Scientist: How does a small helical protein cover a surface where leucines, tryptophans and tyrosines lie among charged side chains? It has to bury the oily groups without stranding the polar ones. Our target is an HTH hxlR-type domain-containing protein from Bacteroidota, and the binder has 63 residues forming three helices.

The target sequence: MGNNTTEPQKKINNFENLRLALLDESNKDDFCVLHQSYAILGNKWTLLVLGALMHGKKRNSDFQREIPGISPKMLTETLKKLLKYKMIGRKVYPEVPPKVEYWLTDFGKSIADPVMALLNWTKEWKDDLSAVYDGYVSL

The starting binder: MSSIDEGVTLFQKILEALRHSKESRKKVLDILEKSEFDPDDPGKNAFIAFLLGIIEEFDKEDQ

In silico complex, binder last:
């Protein structure tokens, strides 16, 4: 069992250390997670659906309530994509009316932490990031 | 309106800027460099790697 201390703190070079770790074949499991994250992190509705699932199983009505502005069609398309990528599970329970629940698979959970880090970082640096976009659209 | 939706919307705008503007890539890299990261936070490390990978891919497409 490794010692998980805070001693090794090279904050200035974190980008280079992470980049080198990603290129290291011994860390290929982390690279596979990033591959799937690339396809997911570029889609607004996917990020919001994953965010909703981070705290437990959900039904369609839960998503509609928790994600303002998502249409039933967009929710269905998003859920189908996440099912195809095996990031979520789905089960129909034999009730009247039938209950359908969705949850994150273990693979889906592995992407949840990067999603939260992205959202927290964006909030922390909101003014600086907004200025980047404002400068871009001014061109 | 939730802060989560606001953060997602801003990130989507940043992705657009990163794709189309070398200057935006430089500015975002500078912001990442100023950000303090816990090396024991795997979610944060994966996010940084994702963003670096996107920037490198867009720089390659400009060649």
């Amino acid at each position: 069992m490794g010692n998980n201390t805070t001693e090794p703190q090279k904050k200035i070079n974190n980008f280079e250390n992470l980049r080198l770790a990603l290129l290291d074949e011994s860390n290929k499991d982390d690279f596979c997670v990033l591959h799937q994250s690339y396809a997911i992190l570029g889609n607004k509705w996917t990020l919001l659906v994953l965010g909703a699932l981070m705290h437990g199983k959900k039904r369609n009505s839960d998503f509609q309530r928790e994600i303002p502005g998502i249409s039933p069609k967009m929710l269905t398309e998003t859920l189908k994509k996440l099912l195809k990528y095996k990031m979520i599970g789905r089960k129909v329970y034999p009730e009247v009316p039938p209950k359908v629940e969705y949850w994150l698979t273990d693979f889906g959970k592995s992407i949840a932490d990067p999603v939260m880090a992205l959202l927290n970082w964006t909030k922390e640096w909101k003014d600086d990031l907004s200025a980047v976009y404002d400068g871009y659209v001014s061109l | 309106m939730s802060s989560i939706d606001e953060g997602v919307t801003l990130f989507q705008k940043i992705l657009e800027a990163l794709r189309h503007s070398k200057e935006s890539r430089k500015k975002v890299l500078d912001i990442l460099e100023k950000s303090e990261f816990d090396p024991d936070d795997p979610g944060k490390n994966a996010f940084i790697a994702f963003l670096l990978g996107i920037i490198e891919e867009f720089d390659k497409e400009d060649q």

Colleague: Every structure here is computed, and every effect on binding is a prediction from the modelled interface rather than a measurement. Each candidate is made from and compared with the best design so far, the incumbent, and its mutations carry forward only if it ranks better.

Scientist: What does phenylalanine 37 to serine do, in the loop after the binder's second helix?

Colleague: It is predicted to be harmless. The ring rests against target Phe15, whereas serine only grazes target Asn14, so that aromatic pairing appears dispensable.

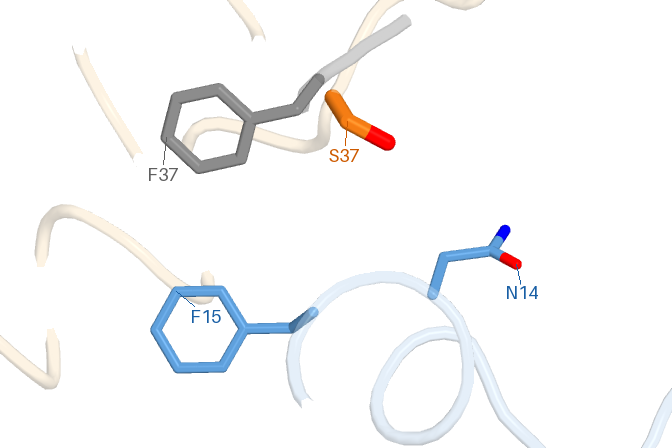
Phenylalanine 37 to serine near target Asn14 and Phe15, with the old side chain gray, the new one orange and target residues blue. The close-ups each come from a single predicted structure, whose polar contacts are dashed; the description keeps to bonds found in a majority of the models.

Scientist: And isoleucine 31 to leucine, in the second helix?

Colleague: It ranks about the same. Isoleucine lies against target Trp121, Trp125, Asp128 and Leu129, and leucine keeps all but Trp121. A hydrophobic side chain of equal size seems an adequate substitute.

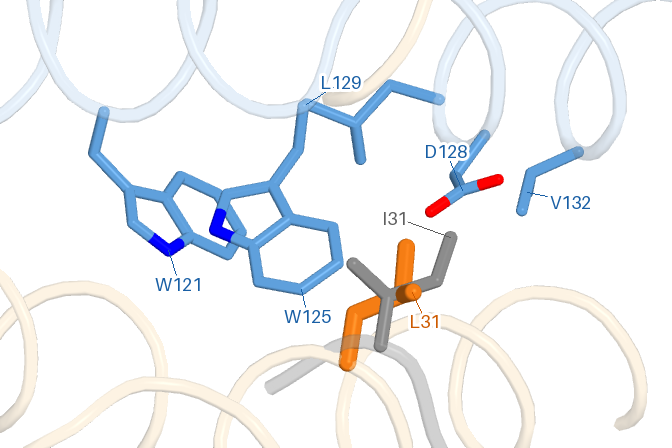
Isoleucine 31 to leucine beside target Trp121, Trp125 and Leu129.

Scientist: What about glutamate 36 to glutamine, in the loop?

Colleague: No real change is predicted. Glutamate only brushes target Lys11, and glutamine has no lasting partner, so the charge probably contributes little.

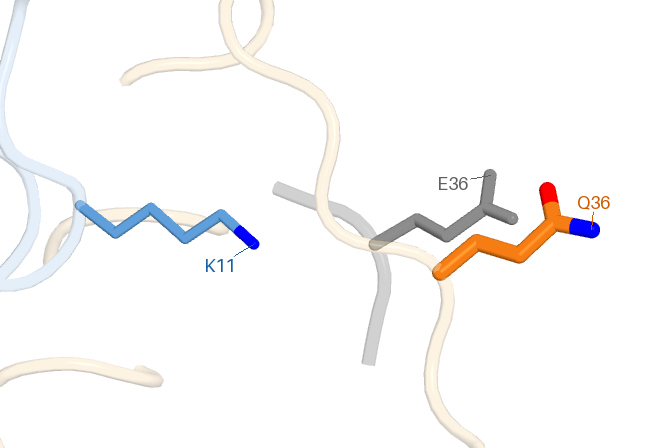
Glutamate 36 to glutamine near target Lys11.

Scientist: Suppose we combine leucine 10 to lysine and lysine 13 to arginine, in the first helix, with isoleucine 31 to threonine.

Colleague: That is a predicted loss. Binder Leu10 touches target Thr122, Lys126 and Leu129, but lysine moves to target Tyr133, which position 13 meets in either form. Threonine keeps the target's tryptophans while offering them less nonpolar surface. Poorer hydrophobic coverage is plausible, though no mutation is isolated.

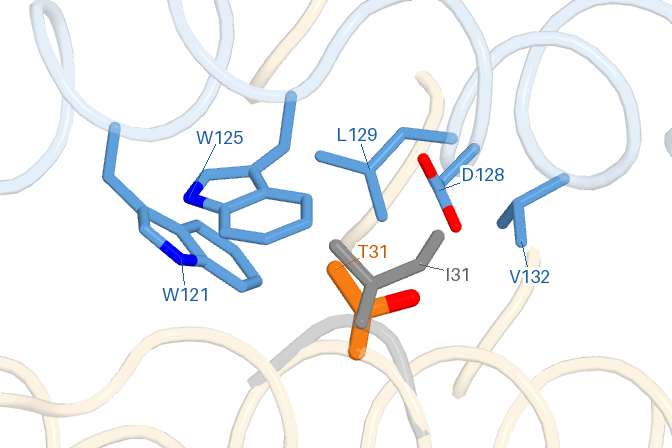
Isoleucine 31 to threonine beside target Trp121, Trp125 and Leu129.

Scientist: How does alanine 17 to glutamine fare, in the first helix?

Colleague: It ranks worse. Either residue touches target Tyr136, but binder Leu10, Ile14 and His20 lose their respective contacts with target Leu129, Val132 and Tyr136. The longer side chain may keep this helix from settling closely.

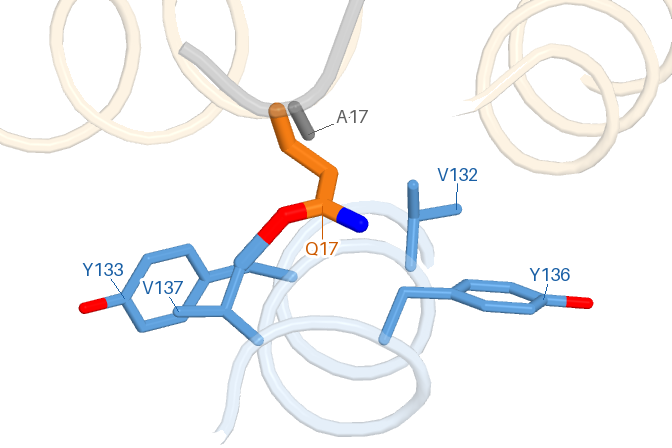
Alanine 17 to glutamine near target Val132, Tyr133 and Tyr136.

Scientist: Take a mutation in each helix: leucine 15 to glycine, isoleucine 31 to arginine and asparagine 45 to alanine.

Colleague: The predicted loss is large, and the binder cannot be placed reliably. Binder Leu15 and Asn45 hardly reach the target beforehand. Glycine could destabilize its helix, and arginine puts charge into a mostly hydrophobic patch, but both explanations are conjecture.

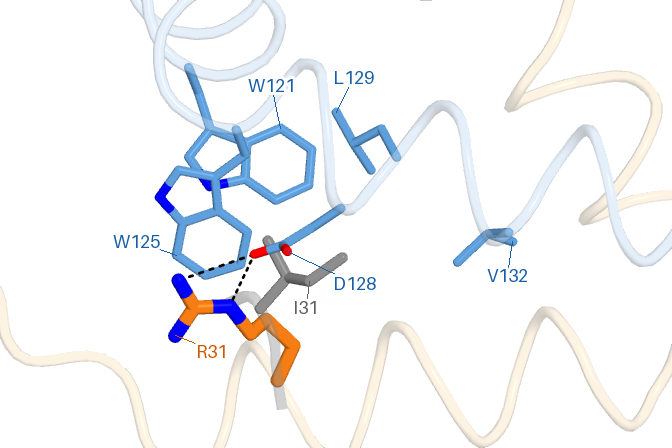
Isoleucine 31 to arginine with target Trp121, Trp125 and Asp128.

Scientist: What of alanine 17 to leucine, proline 39 to leucine in the loop, and glutamate 56 to phenylalanine in the third helix?

Colleague: This candidate ranks far worse. Contacts do appear: binder Leu17 spreads over target Val132, Tyr133 and Tyr136, Leu39 reaches target Asn14, and Phe56 trades a salt bridge with target Arg19 for target Leu23 and Phe31. Yet binder Leu10 and Ile14 lose the same partners as with glutamine at 17, again suggesting crowding, although the other mutations may contribute.

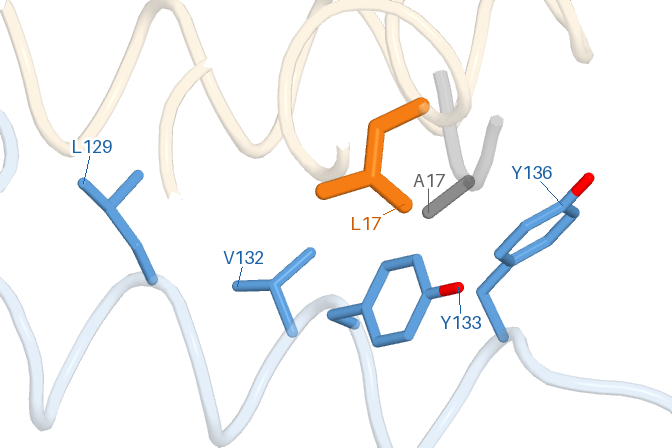
Alanine 17 to leucine near target Val132, Tyr133 and Tyr136.

Scientist: And isoleucine 14 to arginine, leucine 29 to phenylalanine and alanine 46 to tryptophan, spread across the helices?

Colleague: Together they are predicted to be very harmful, and no trustworthy arrangement emerges. Binder Ile14 ordinarily meets target Leu129 and Val132, Ala46 sits against target Pro114, and Leu29 skims target Phe15. Buried charge or excess bulk could be responsible.

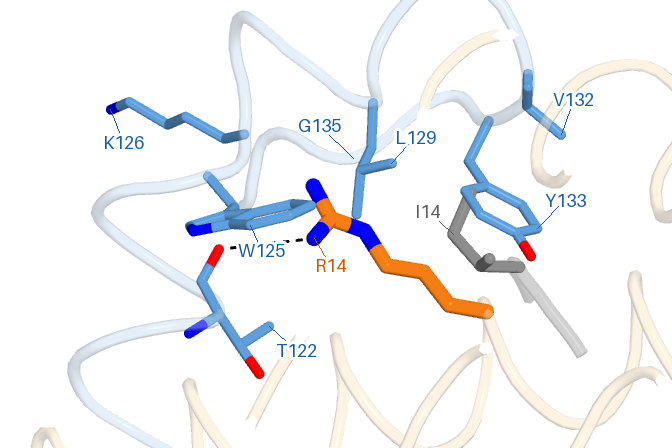
Isoleucine 14 to arginine with target Thr122, Leu129 and Val132.

Scientist: Consider glutamate 33 to asparagine, in the second helix, with proline 39 to alanine and glutamate 56 to glutamine.

Colleague: The ranking hardly moves. Position 33 lets go of target Phe15, position 56 loses its salt bridge, and position 39 stays out of steady contact. Neither lost interaction looks essential.

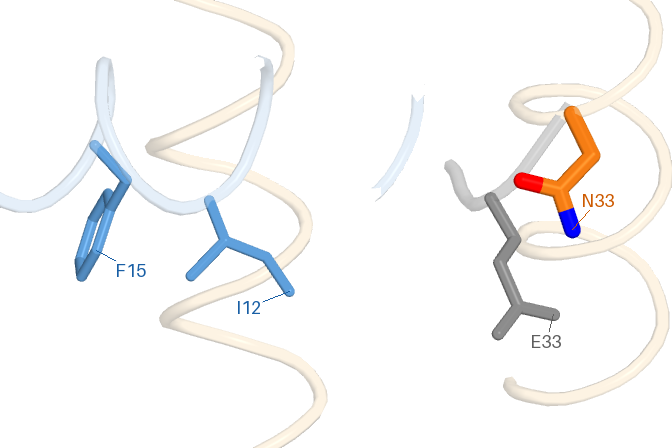
Glutamate 33 to asparagine near target Ile12 and Phe15.

Scientist: What if the charge is reversed, with glutamate 56 to arginine alone?

Colleague: That too is predicted to be harmless. The pairing with target Arg19 disappears, and the new arginine finds no stable partner. Salt bridges often add little when water competes for the charges, which may apply here.

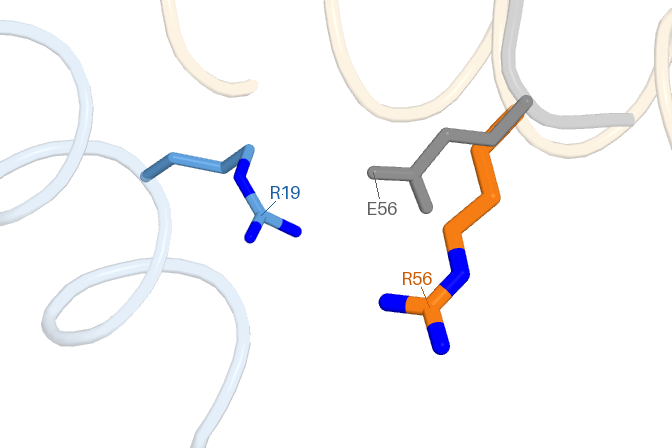
Glutamate 56 to arginine near target Arg19.

Scientist: How about leucine 29 to methionine, proline 39 to asparagine and, in the third helix, alanine 49 to glutamate?

Colleague: The candidate is roughly level with the incumbent. Binder Ala49 touches target Leu18 and Leu22, while none of the replacements holds a target contact. This part of the interface seems tolerant.

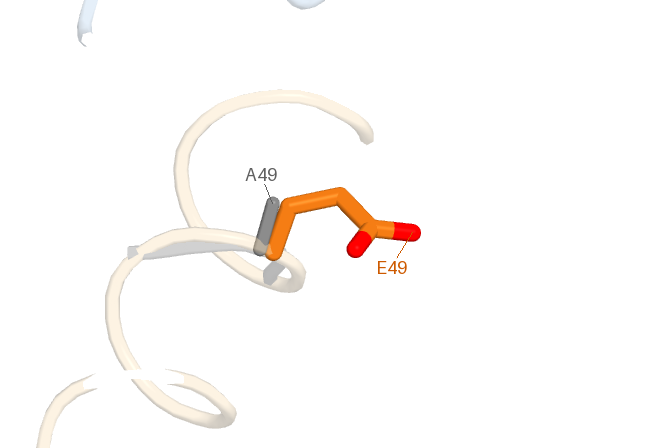
Alanine 49 to glutamate, with the old binder laid onto the new pose and no target residue close enough to draw.

Scientist: What follows from glutamate 16 to phenylalanine, isoleucine 31 to lysine and isoleucine 48 to leucine, one in each helix?

Colleague: A large predicted loss. Phenylalanine stays against target Tyr136 but cannot keep glutamate's hydrogen bond, and Leu48 gives up target Phe15 and Leu18. Lysine forms a salt bridge with target Asp128 while leaving target Trp121 and Leu129, and binder Ser35 loses its hydrogen bond to that tryptophan. The new charge pair apparently cannot offset the combined losses.

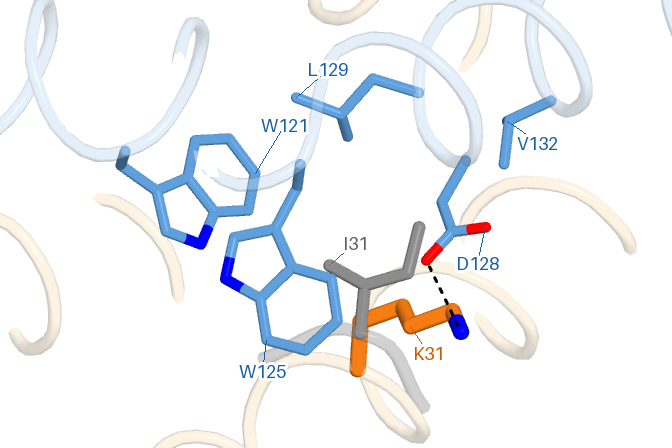
Isoleucine 31 to lysine beside target Trp121, Trp125 and Asp128.

Scientist: Back in the loop, what does glutamate 36 to serine do?

Colleague: It is predicted to be neutral. The glancing contact with target Lys11 goes, as it does with glutamine, reinforcing the impression that this side chain matters little.

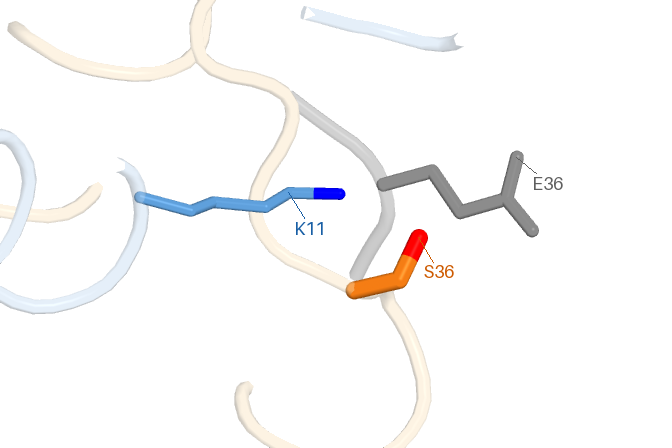
Glutamate 36 to serine near target Lys11.

Scientist: And isoleucine 14 to tyrosine, in the first helix?

Colleague: That is a predicted gain, and it becomes the incumbent. Tyrosine gives up target Val132 but keeps target Leu129, and it both rests against and hydrogen bonds to target Thr122. Binder Ser3 also gains a hydrogen bond to target Lys123. A ring tipped with a hydroxyl probably suits this spot because it covers nonpolar surface while satisfying a polar neighbor.

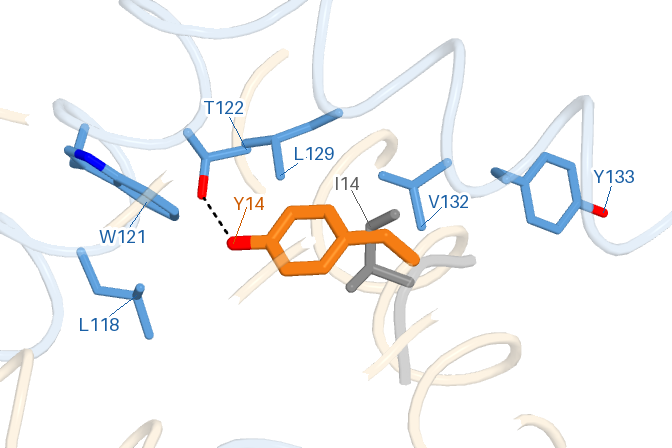
Isoleucine 14 to tyrosine among target Thr122, Leu129 and Val132.

Scientist: With binder Tyr14 in place, what about alanine 17 to asparagine, arginine 19 to valine and phenylalanine 37 to tyrosine?

Colleague: They rank far worse, with no dependable model of the complex. In the incumbent, Arg19 of the binder's first helix hydrogen bonds to target Tyr38, which valine's side chain cannot do, and Phe37 lies against target Asn14 and Phe15. Losing that bond or enlarging position 17 might matter, but the cause is unresolved.

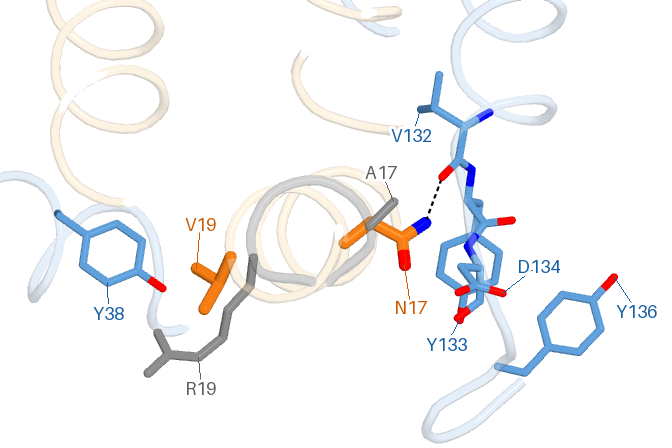
Alanine 17 to asparagine and arginine 19 to valine with target Tyr38, Tyr133 and Tyr136.

Scientist: Take lysine 27 to glutamine in the second helix, with glycine 43 to asparagine and glutamate 57 to leucine in the third.

Colleague: The set is predicted to be helpful, and all three join Tyr14 in the new incumbent. Position 27 keeps target Val132. Asparagine settles against target Asp113 and Pro114, where glycine offers almost nothing, and leucine reaches target Leu34 and His35, where glutamate has no steady contact. Broader coverage at both ends of the third helix may explain it, though the credit cannot be divided.

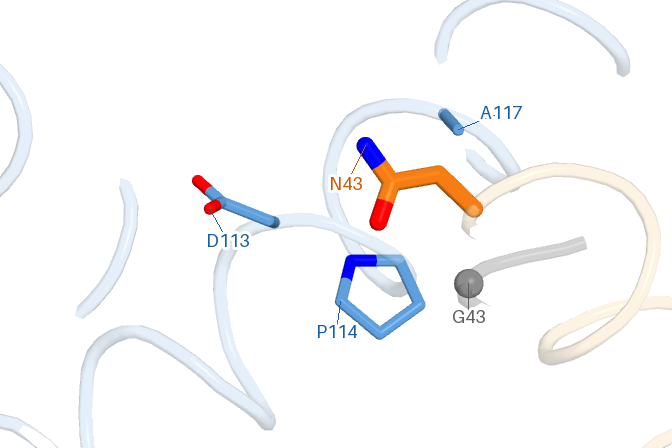
Glycine 43 to asparagine near target Asp113, Pro114 and Ala117.

Scientist: What happens with leucine 10 to methionine, plus alanine 46 to glycine and phenylalanine 47 to tyrosine in the third helix?

Colleague: That candidate ranks worse. Methionine keeps target Lys126 and adds Lys123, but drops target Thr122, Leu129 and Ser130. Glycine scarcely reaches target Pro114, while Tyr47 retains target Ala117, Leu118 and Trp121. Binder Tyr14 also switches its hydrogen bond from target Thr122 to Ser130, so the first helix may be seated less well.

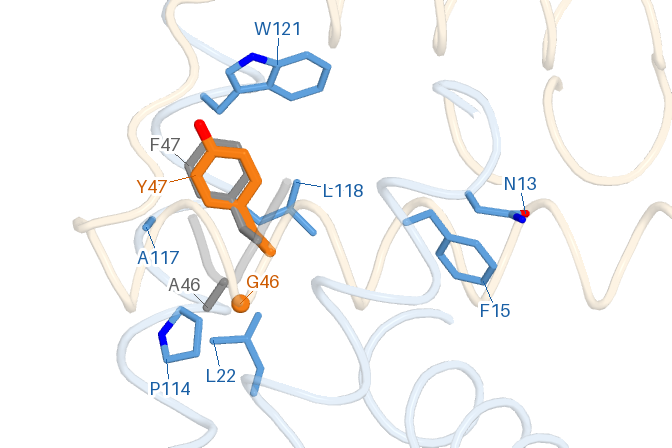
Phenylalanine 47 to tyrosine and alanine 46 to glycine near target Pro114, Leu118 and Trp121.

Scientist: And phenylalanine 47 to alanine by itself?

Colleague: It is predicted to be harmful. Alanine still touches target Ala117 and Leu118 but falls short of Trp121, and binder Leu10 and Phe11 lose contacts too. The ring probably fills space that helps position the whole binder.

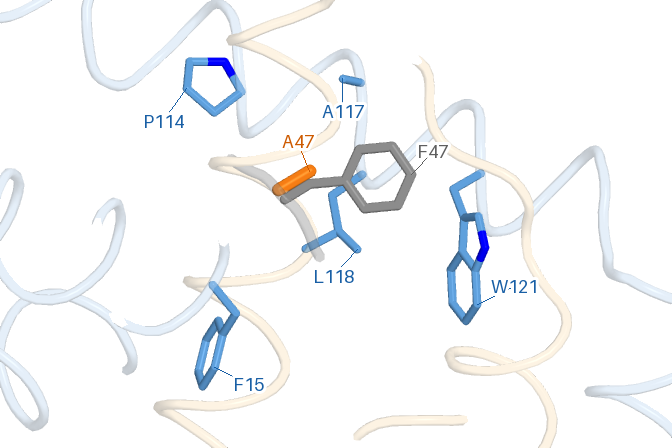
Phenylalanine 47 to alanine near target Ala117, Leu118 and Trp121.

Scientist: What about glycine 7 to leucine in the first helix and serine 35 to isoleucine in the second, with phenylalanine 47 to tyrosine?

Colleague: The result is a large predicted loss. Leucine presses against target Leu119 and Lys123, which glycine only skims. Isoleucine stays beside target Trp121 and Trp125 but forfeits serine's hydrogen bond to Trp121, and Tyr47 keeps the same neighbors. The binder shifts, perhaps displaced by the added bulk, though no single mutation can be blamed.

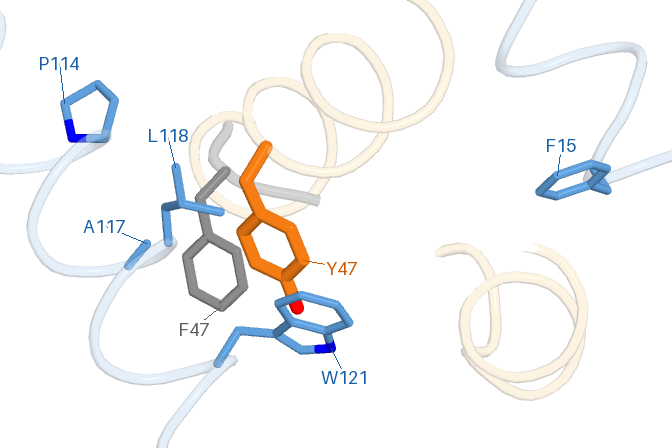
Phenylalanine 47 to tyrosine near target Ala117, Leu118 and Trp121.

Scientist: Which design is best overall?

Colleague: The incumbent carrying isoleucine 14 to tyrosine, lysine 27 to glutamine, glycine 43 to asparagine and glutamate 57 to leucine. It ranks far better than the start, and its interface is predicted with confidence.

Its sequence: MSSIDEGVTLFQKYLEALRHSKESRKQVLDILEKSEFDPDDPNKNAFIAFLLGIIELFDKEDQ

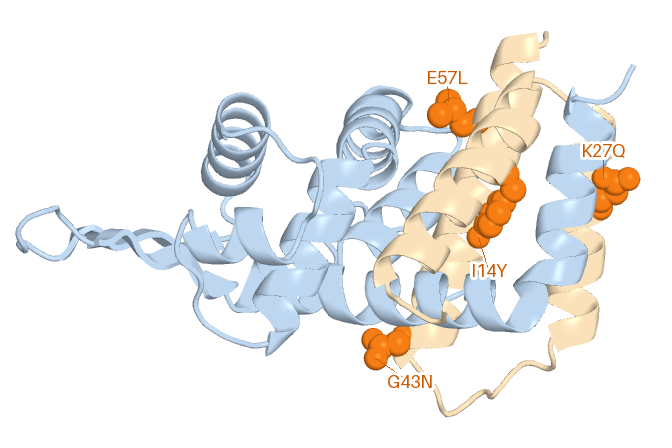
The final complex, with the target pale blue, the binder pale orange and side chains that differ from the start as orange spheres.

Scientist: So what does this target want from a binder?

Colleague: The predictions favor close hydrophobic coverage of the target's helical surface from Pro114 to Tyr136, with hydrogen bonds to its polar groups. Single mutations support tyrosine at binder position 14, reaching target Thr122, a large ring at 47 against target Trp121, and a small alanine at 17. Either isoleucine or leucine serves at 31.

Combined mutations suggest, less firmly, keeping binder Gly7, Leu10, Arg19, Ser35 and Ala46, and adopting Gln27, Asn43 and Leu57 together. Binder Val8, Phe11 and Phe50 also supply hydrophobic contacts in the model, though they go untested.

The predictions argue against enlarging position 17 or shrinking 47 and, more tentatively, against charge at 14 or polar side chains at 31. Loop positions 36 and 37 and the salt bridge at 56 appear to offer room for change.